Minibinder variants against the FAD-binding domain of Aspergillus niger nitrate reductase

The target was the FAD-binding FR-type domain of nitrate reductase [NADPH] from Aspergillus niger.

Target sequence: KSWTKATLVKRTDVSWDTRIFTFQLQHDKQTLGLPIGQHLMIKVADPTSKEAIIRSYTPISDTNQEGTMDLLVKIYFDTPTVKGGKMTMALEKLALGSEIDCKGPTGRFEYL

Starting binder sequence: MEREFVSIRDRLKKLLREIVAHPEKKREHKEELKEIKEEFKQYDFSPGMSFEINQLIDLAVSLLQ

Folding the sequences together gives this model.
Amino acid sequence: KSWTKATLVKRTDVSWDTRIFTFQLQHDKQTLGLPIGQHLMIKVADPTSKEAIIRSYTPISDTNQEGTMDLLVKIYFDTPTVKGGKMTMALEKLALGSEIDCKGPTGRFEYL
Amino acid sequence: MEREFVSIRDRLKKLLREIVAHPEKKREHKEELKEIKEEFKQYDFSPGMSFEINQLIDLAVSLLQ
């Protein structure tokens, strides 16, 4: 398995701390095809340190949605006493048009 | 077990999309979430399957507070 690119094309602010991040996949007709029991992994660079942050997400978009995927994410913000979520803060700071890496098999879904 | 997992996961994904689109229907969404949680308890899903379902449930709970 290798990482493929996905591009942030839309951000929807659902509430003060919850976002939908819409990522464009590499092909207009591509679906995620996530097999049962496997998670979508995303890799995002820390905006300050540039170190890779890798976390698993289940997209909320319909499994058969083509060309894009939607991640519903609750942002854990920094507080005066507690550091926020590393991945969620990186996603919050991500500009439209930015690329992330994602990993997940699209072909396996056909059999499951 | 796989069919039941897919059914519950897809029902939760749809619920989450409906919560976002229709935040004013909070009571109806809470009832649907309750029904999904009761159905989820009927099965002994693997840890990986349970993690996926619980992650989606936690998002719904957070949005419906």
């Amino acid at each position: 398995k290798s990482w493929t690119k996905a591009t942030l094309v839309k951000r929807t602010d659902v509430s003060w701390d919850t976002r939908i991040f819409t990522f464009q996949l590499q092909h207009d007709k591509q679906t995620l095809g996530l097999p049962i029991g496997q998670h979508l992994m995303i890799k995002v660079a820390d905006p300050t340190s540039k170190e890779a942050i890798i976390r698993s997400y289940t997209p909320i978009s319909d499994t058969n949605q083509e060309g894009t995927m939607d991640l519903l994410v609750k942002i854990y913000f920094d507080t005066p006493t507690v550091k926020g979520g590393k991945m969620t803060m990186a996603l919050e700071k991500l500009a439209l048009g930015s690329e992330i890496d994602c990993k997940g098999p699209t072909g396996r879904f056909e059999y499951l | 077990m796989e069919r039941e997992f897919v059914s519950i996961r897809d029902r939760l994904k749809k619920l989450l999309r409906e919560i976002v689109a229709h935040p004013e229907k909070k009571r109806e969404h809470k009832e649907e979430l309750k029904e999904i949680k009761e159905e989820f308890k009927q099965y002994d899903f693997s840890p990986g399957m349970s993690f996926e379902i619980n992650q989606l449930i936690d998002l719904a709970v957070s949005l419906l507070q």

Nothing was measured in a lab: every structure and every effect described here was a computed prediction.

Trial 1. The starting binder received histidine in place of Met49 and methionine in place of Phe51, both in helix 3. Met49 had grazed the target's Ile36, and Phe51 had rested on its His39. Computed binding went up, and this variant became the working design. His49 lay lightly against target Gly37 and Phe109, while Met51 made no lasting contact. Such faint contacts did not explain the gain.

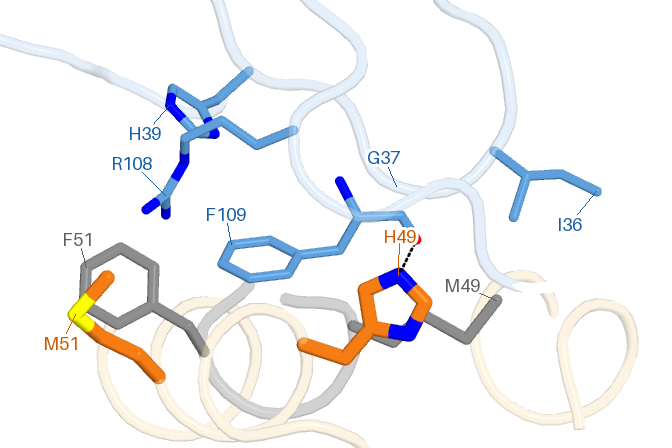
Histidine in place of Met49 and methionine in place of Phe51 near target Ile36, His39 and Phe109, with old side chains gray, new ones orange and target residues blue. Each close-up shows one of several predicted models, with close polar atoms joined by dashes; only those that persist from model to model count as bonds in the text.

Trial 2. Helix 1 took leucine in place of Glu2 and methionine in place of Lys13. Glu2 had touched target Ile36, while Lys13 had lain against target Ile60 and hydrogen-bonded to the backbone of Pro59 and Ser61. The modelled interaction got far weaker, and both mutations were dropped. The binder shifted, bringing Leu2 onto target Phe109 and Glu110, and Met13 onto Thr58 and Ile60. Binder Leu16, Arg17 and Glu52 all lost contacts. A long nonpolar side chain may have suited that loop's exposed backbone poorly.

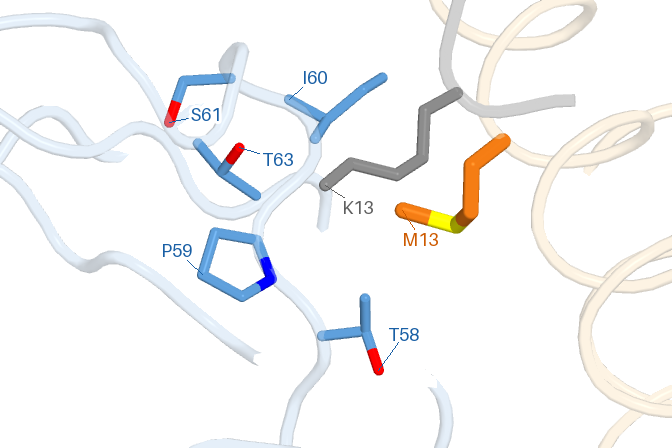
Methionine in place of Lys13, beside target Thr58, Pro59, Ile60 and Ser61.

Trial 3. The same positions, with their contacts to target Ile36 and the Ile60 loop, received aspartate in place of Glu2 and tyrosine in place of Lys13. Computed binding fell sharply, leaving the working design unchanged. The binder moved again, with Asp2 skimming target Phe109 and Tyr13 lying on Thr58. Binder Leu16 and Val20 left target Ile60 and Val14, respectively. The ring may have been too bulky, though neither mutation was tested alone.

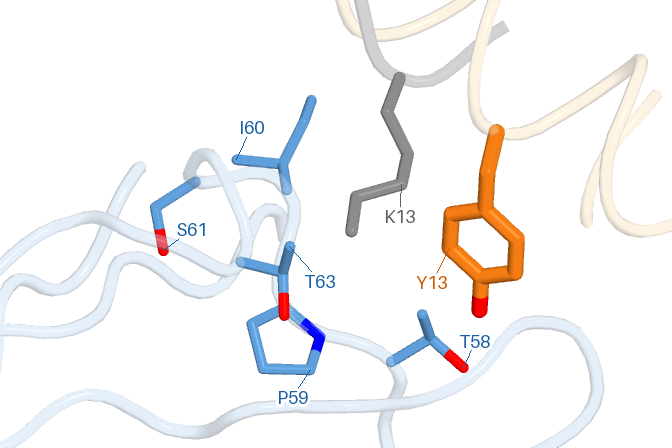
Tyrosine in place of Lys13, beside target Thr58, Ile60 and Ser61.

Trial 4. Further along helix 1, leucine went in place of both Arg17 and Val20. Arg17 had touched target Ile60 and hydrogen-bonded to its backbone, and Val20 had nestled against target Val14 and Ile20. The pair was expected to hurt badly and was discarded. Leu17 still met Ile60, but its side chain could not donate a hydrogen bond, and Leu20 kept only Val14. Either the missing bond or the extra bulk at position 20 could have been responsible.

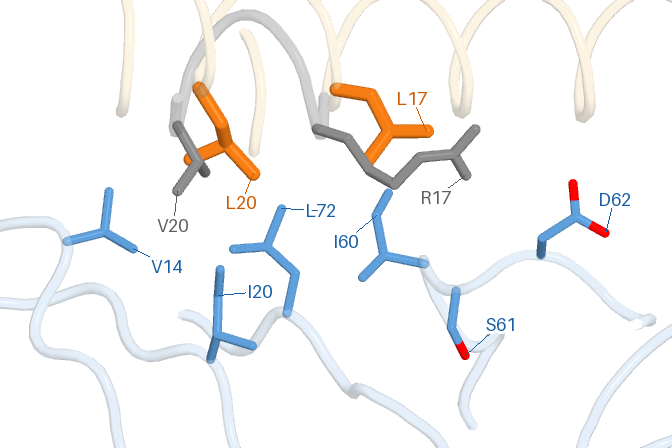
Leucine in place of Arg17 and Val20, near target Val14, Ile20 and Ile60.

Trial 5. Histidine in place of Lys13 was combined with aspartate in place of Glu52, in helix 3. The lysine had bonded to the target's loop backbone, and the glutamate to its Thr58. Computed binding went down steeply, and neither mutation was kept. The binder could not be placed reliably, so there were no contacts to explain the loss.

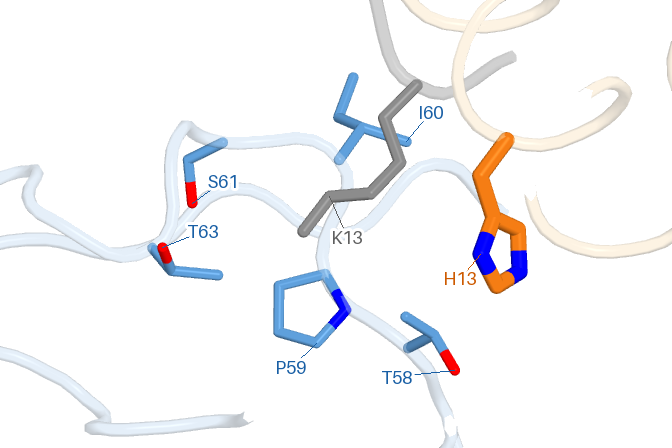
Histidine in place of Lys13, with target Thr58, Ile60 and Ser61.

Trial 6. Helix 3 received glutamate in place of His49, which had brushed target Gly37 and Phe109, and isoleucine in place of Leu63, which had sat on target Thr18. The modelled interaction became much weaker, so the working design stood. Glu49 found no stable partner, Ile63 touched target Thr18 and Leu72, and binder Lys13 lost its bond to target Ser61. The new charge or isoleucine's branching near the helix backbone may have been unfavorable.

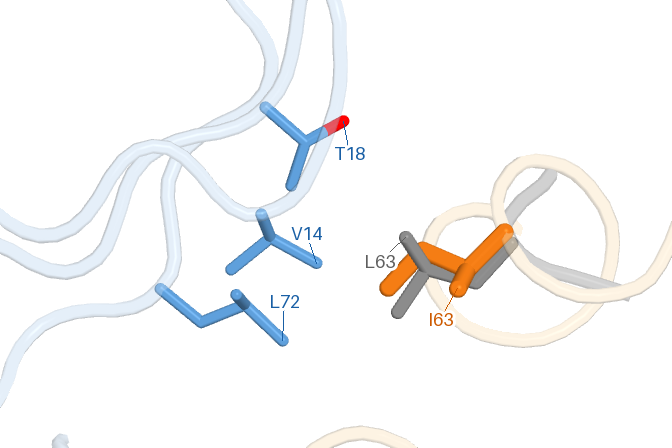
Isoleucine in place of Leu63, near target Val14, Thr18 and Leu72.

Trial 7. Phenylalanine went in place of Val6 in helix 1, and tyrosine in place of Leu63. The old residues had leaned on target Ile36 and Thr18, respectively. A large drop in computed binding ruled the pair out. No dependable arrangement of the complex emerged, so crowding by the aromatic rings remained a guess.

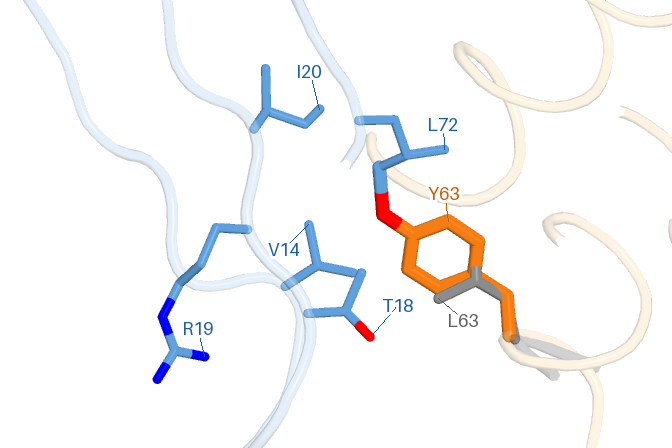
Tyrosine in place of Leu63, with target Thr18, Ile20 and Leu72.

Trial 8. Phenylalanine in place of Met51, which had no regular contact with the target, restored the starting residue. Computed binding held about level, and methionine stayed. Phe51 made no lasting contact either, and binder Lys13 lost its bond to target Ser61. This reversal suggested that His49 had supplied the gain in the first trial.

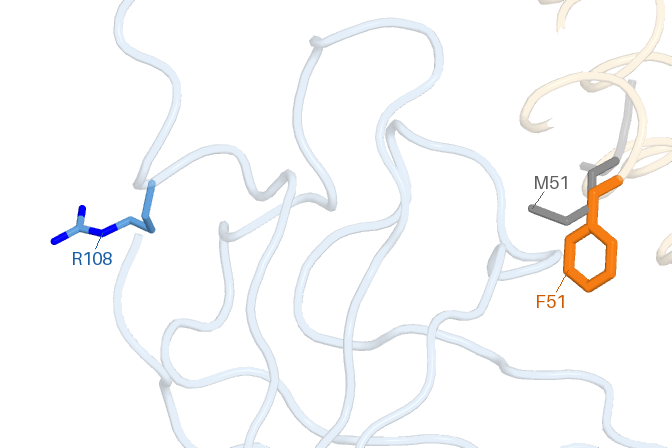
Phenylalanine in place of Met51, with target Arg108.

Trial 9. The binder took phenylalanine in place of Leu33, a helix 2 residue without a target partner, and alanine in place of Glu52, which had hydrogen-bonded to target Thr58. The modelled interaction got stronger, and both mutations entered the working design. Phe33 stayed off the interface, Ala52 met target Gln38, and binder Lys13 gained a hydrogen bond to target Thr63. Removing a charge that is costly to bury may have outweighed the lost bond, although alanine was not tested separately.

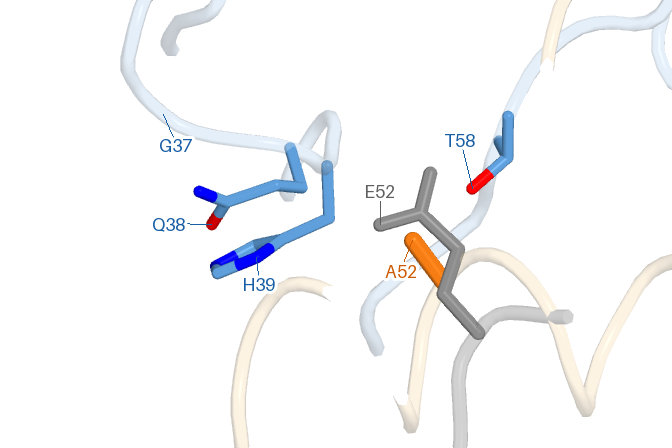
Alanine in place of Glu52, near target Gln38, His39 and Thr58.

Trial 10. Serine went in place of Lys13, which by then touched target Ile60 and bonded to Thr63 and the Ser61 backbone. There was little change in computed binding, and lysine was retained. Ser13 still reached Ile60, while binder Gln55 and the Ala52 backbone gained hydrogen bonds to target Thr58. Lysine's own bonds therefore looked dispensable. The earlier losses more likely reflected unsuitable replacements or their accompanying mutations.

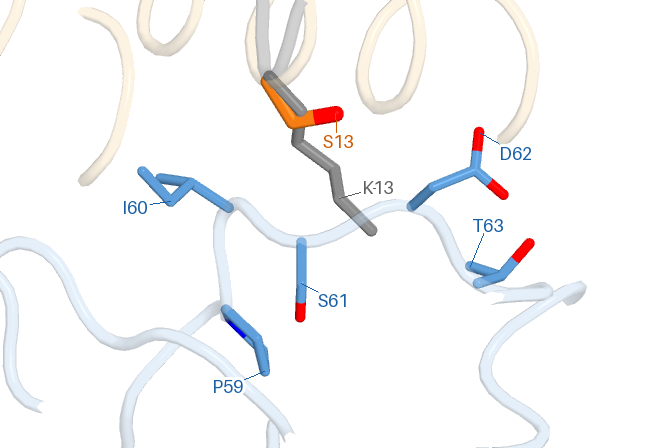
Serine in place of Lys13, beside target Ile60, Ser61 and Thr63.

Trial 11. Near the end of helix 3, histidine went in place of Ser62, which had only just reached target Lys74. The mutation was expected to help and joined the working design. His62 lay against Lys74 and hydrogen-bonded to target Asp17 and Thr18. Its ring apparently spanned a gap that serine could not, offering both a packing surface and polar nitrogens.

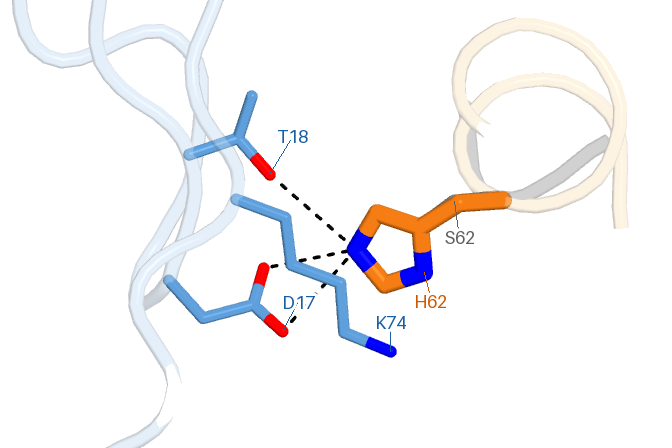
Histidine in place of Ser62, with target Asp17, Thr18 and Lys74.

Trial 12. Helix 3 took isoleucine in place of Pro47, which had no persistent target contact, and histidine in place of Leu63, which had rested on target Thr18. Computed binding went far down, and the pair was set aside. Ile47 remained unengaged and His63 still touched Thr18, but binder His62 lost its bond to that threonine. A polar ring at position 63 may have disturbed its neighbor, though an effect of removing proline could not be excluded.

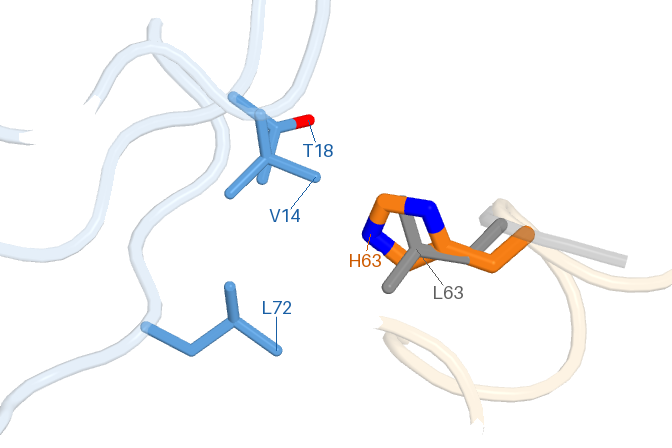
Histidine in place of Leu63, near target Val14, Thr18 and Leu72.

Trial 13. Tryptophan in place of Glu2 came with lysine in place of Arg17. Glu2 had touched target Ile36, while Arg17 had contacted target Ile60 and Asp62 and bonded to the Ile60 backbone. The modelled interaction stayed about as strong, and neither was adopted. Trp2 remained on Ile36, and Lys17 preserved the backbone bond and formed a salt bridge with Asp62, although binder Leu16 slipped off Ile60. Either long, positive hydrogen-bond donor seemed to serve at position 17.

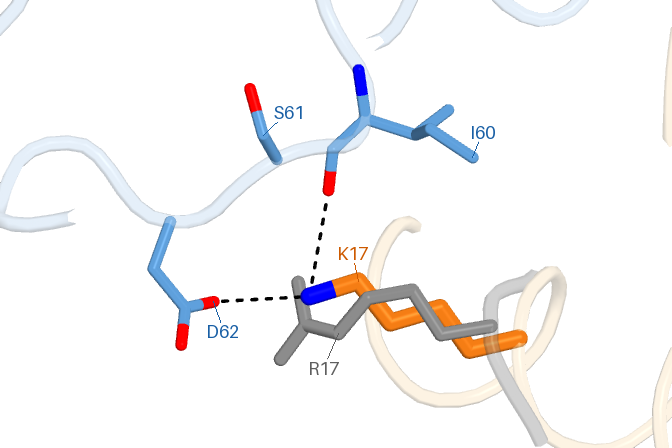
Lysine in place of Arg17, beside target Ile60, Ser61 and Asp62.

Trial 14. Leucine went in place of His49, which in this working design hydrogen-bonded to target Gln38. Computed binding hardly moved, so histidine remained. Leu49 settled against target Phe109, and that hydrophobic contact may have made up for the polar one.

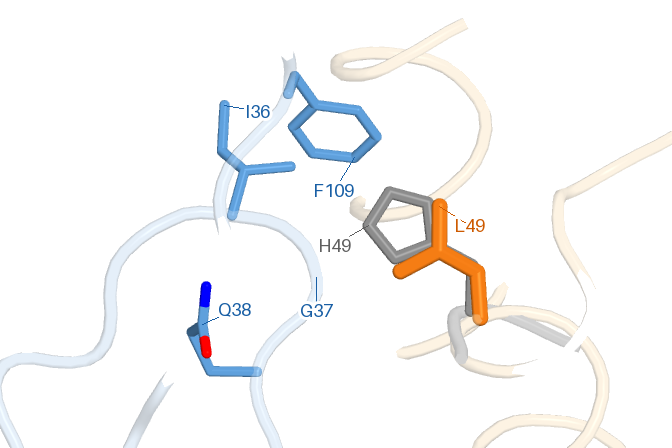
Leucine in place of His49, near target Gln38 and Phe109.

Trial 15. Helix 3 received asparagine in place of Gly48 and serine in place of His62. Gly48 had grazed target Gln38, and His62 had engaged target Asp17, Thr18 and Lys74. The modelled interaction got weaker, and the variant was dropped. Asn48 made only glancing contact with target His39 and Phe109, as did Ser62 with Lys74. Losing histidine's bonds was the likely cause, mirroring trial 11.

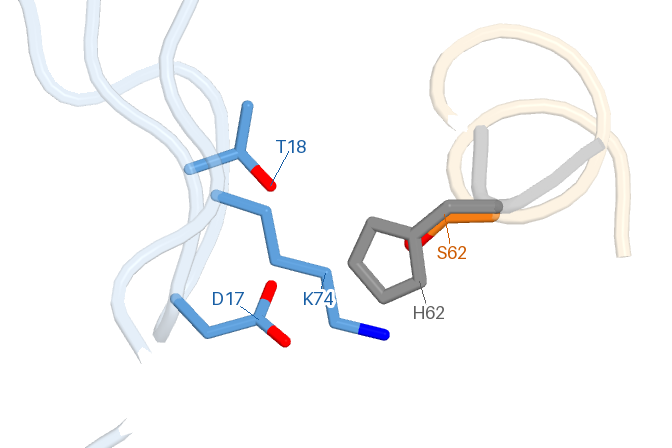
Serine in place of His62, with target Asp17, Thr18 and Lys74.

Trial 16. Lysine went in place of Glu31, off the interface in helix 2, and methionine in place of His49, the partner of target Gln38. The pair was expected to make little difference and was not carried forward. Neither new side chain held a target contact, but the backbone of binder Gly48 gained a hydrogen bond to target His39, perhaps compensating.

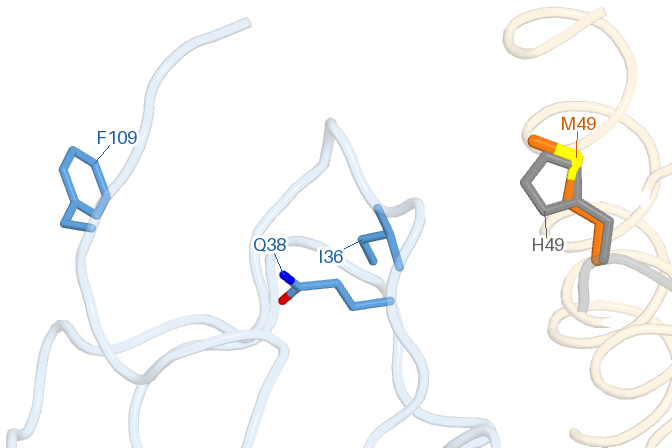
Methionine in place of His49, near target Ile36, Gln38 and Phe109.

Trial 17. Glutamine went in place of Glu2, which had lain against target Ile36. Computed binding was essentially unchanged, and glutamate stayed. Gln2 made the same contact, suggesting that the negative charge contributed little.

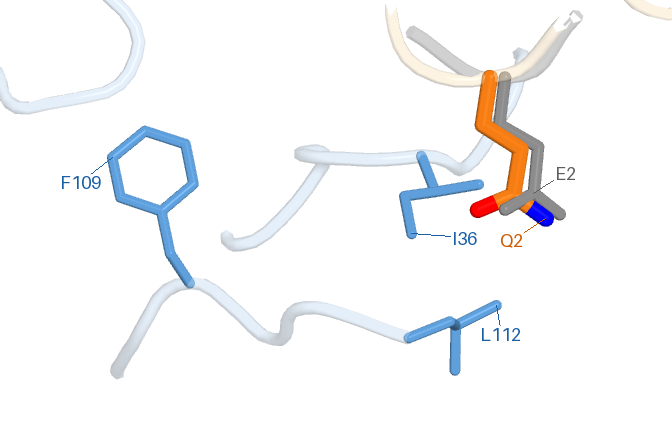
Glutamine in place of Glu2, with target Ile36, Phe109 and Leu112.

The best design overall came from trial 11, with a confidently predicted interface and far stronger computed binding than the start. It carried Phe33, His49, Met51, Ala52 and His62.

Final sequence: MEREFVSIRDRLKKLLREIVAHPEKKREHKEEFKEIKEEFKQYDFSPGHSMAINQLIDLAVHLLQ

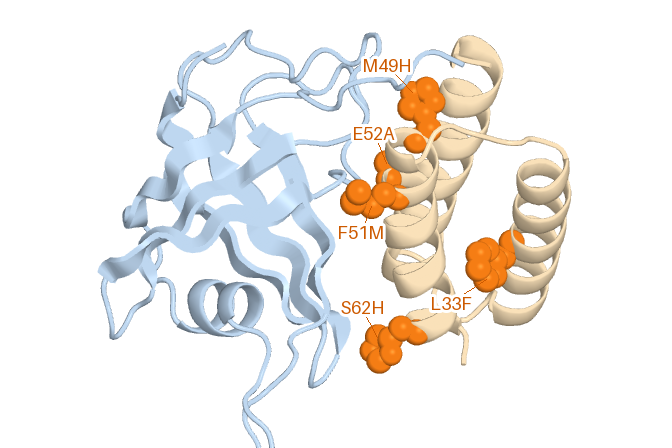
The final complex, with the target pale blue, the binder pale orange and side chains that differ from the start as orange spheres.

The predictions favored a binder that laid two helices on the target, with medium-sized aliphatic side chains doing much of the packing. Binder Leu16 and Leu59 met target Leu72, with Leu16 also on Ile60. Binder Val20 covered target Val14 and Ile20, while binder Leu56 and Leu63 rested on target Thr58 and Thr18, respectively.

Around that core, they favored polar side chains long enough to reach a partner. The clearest case was histidine at binder position 62, facing target Asp17, Thr18 and Lys74. Arginine or lysine at 17 served the target's Ile60 backbone, and binder Gln55, never varied, bonded to the backbone of target Ser56 and Thr58. Position 13 accepted lysine or serine, and alanine appeared preferable to glutamate at 52. Binder positions 2, 49 and 51 tolerated some variety.

The predictions disfavored variants with methionine or a ring at binder position 13, leucines at 17 and 20, or isoleucine, tyrosine or histidine at 63. All of these came from paired mutations, so the blame on any single residue remained an inference.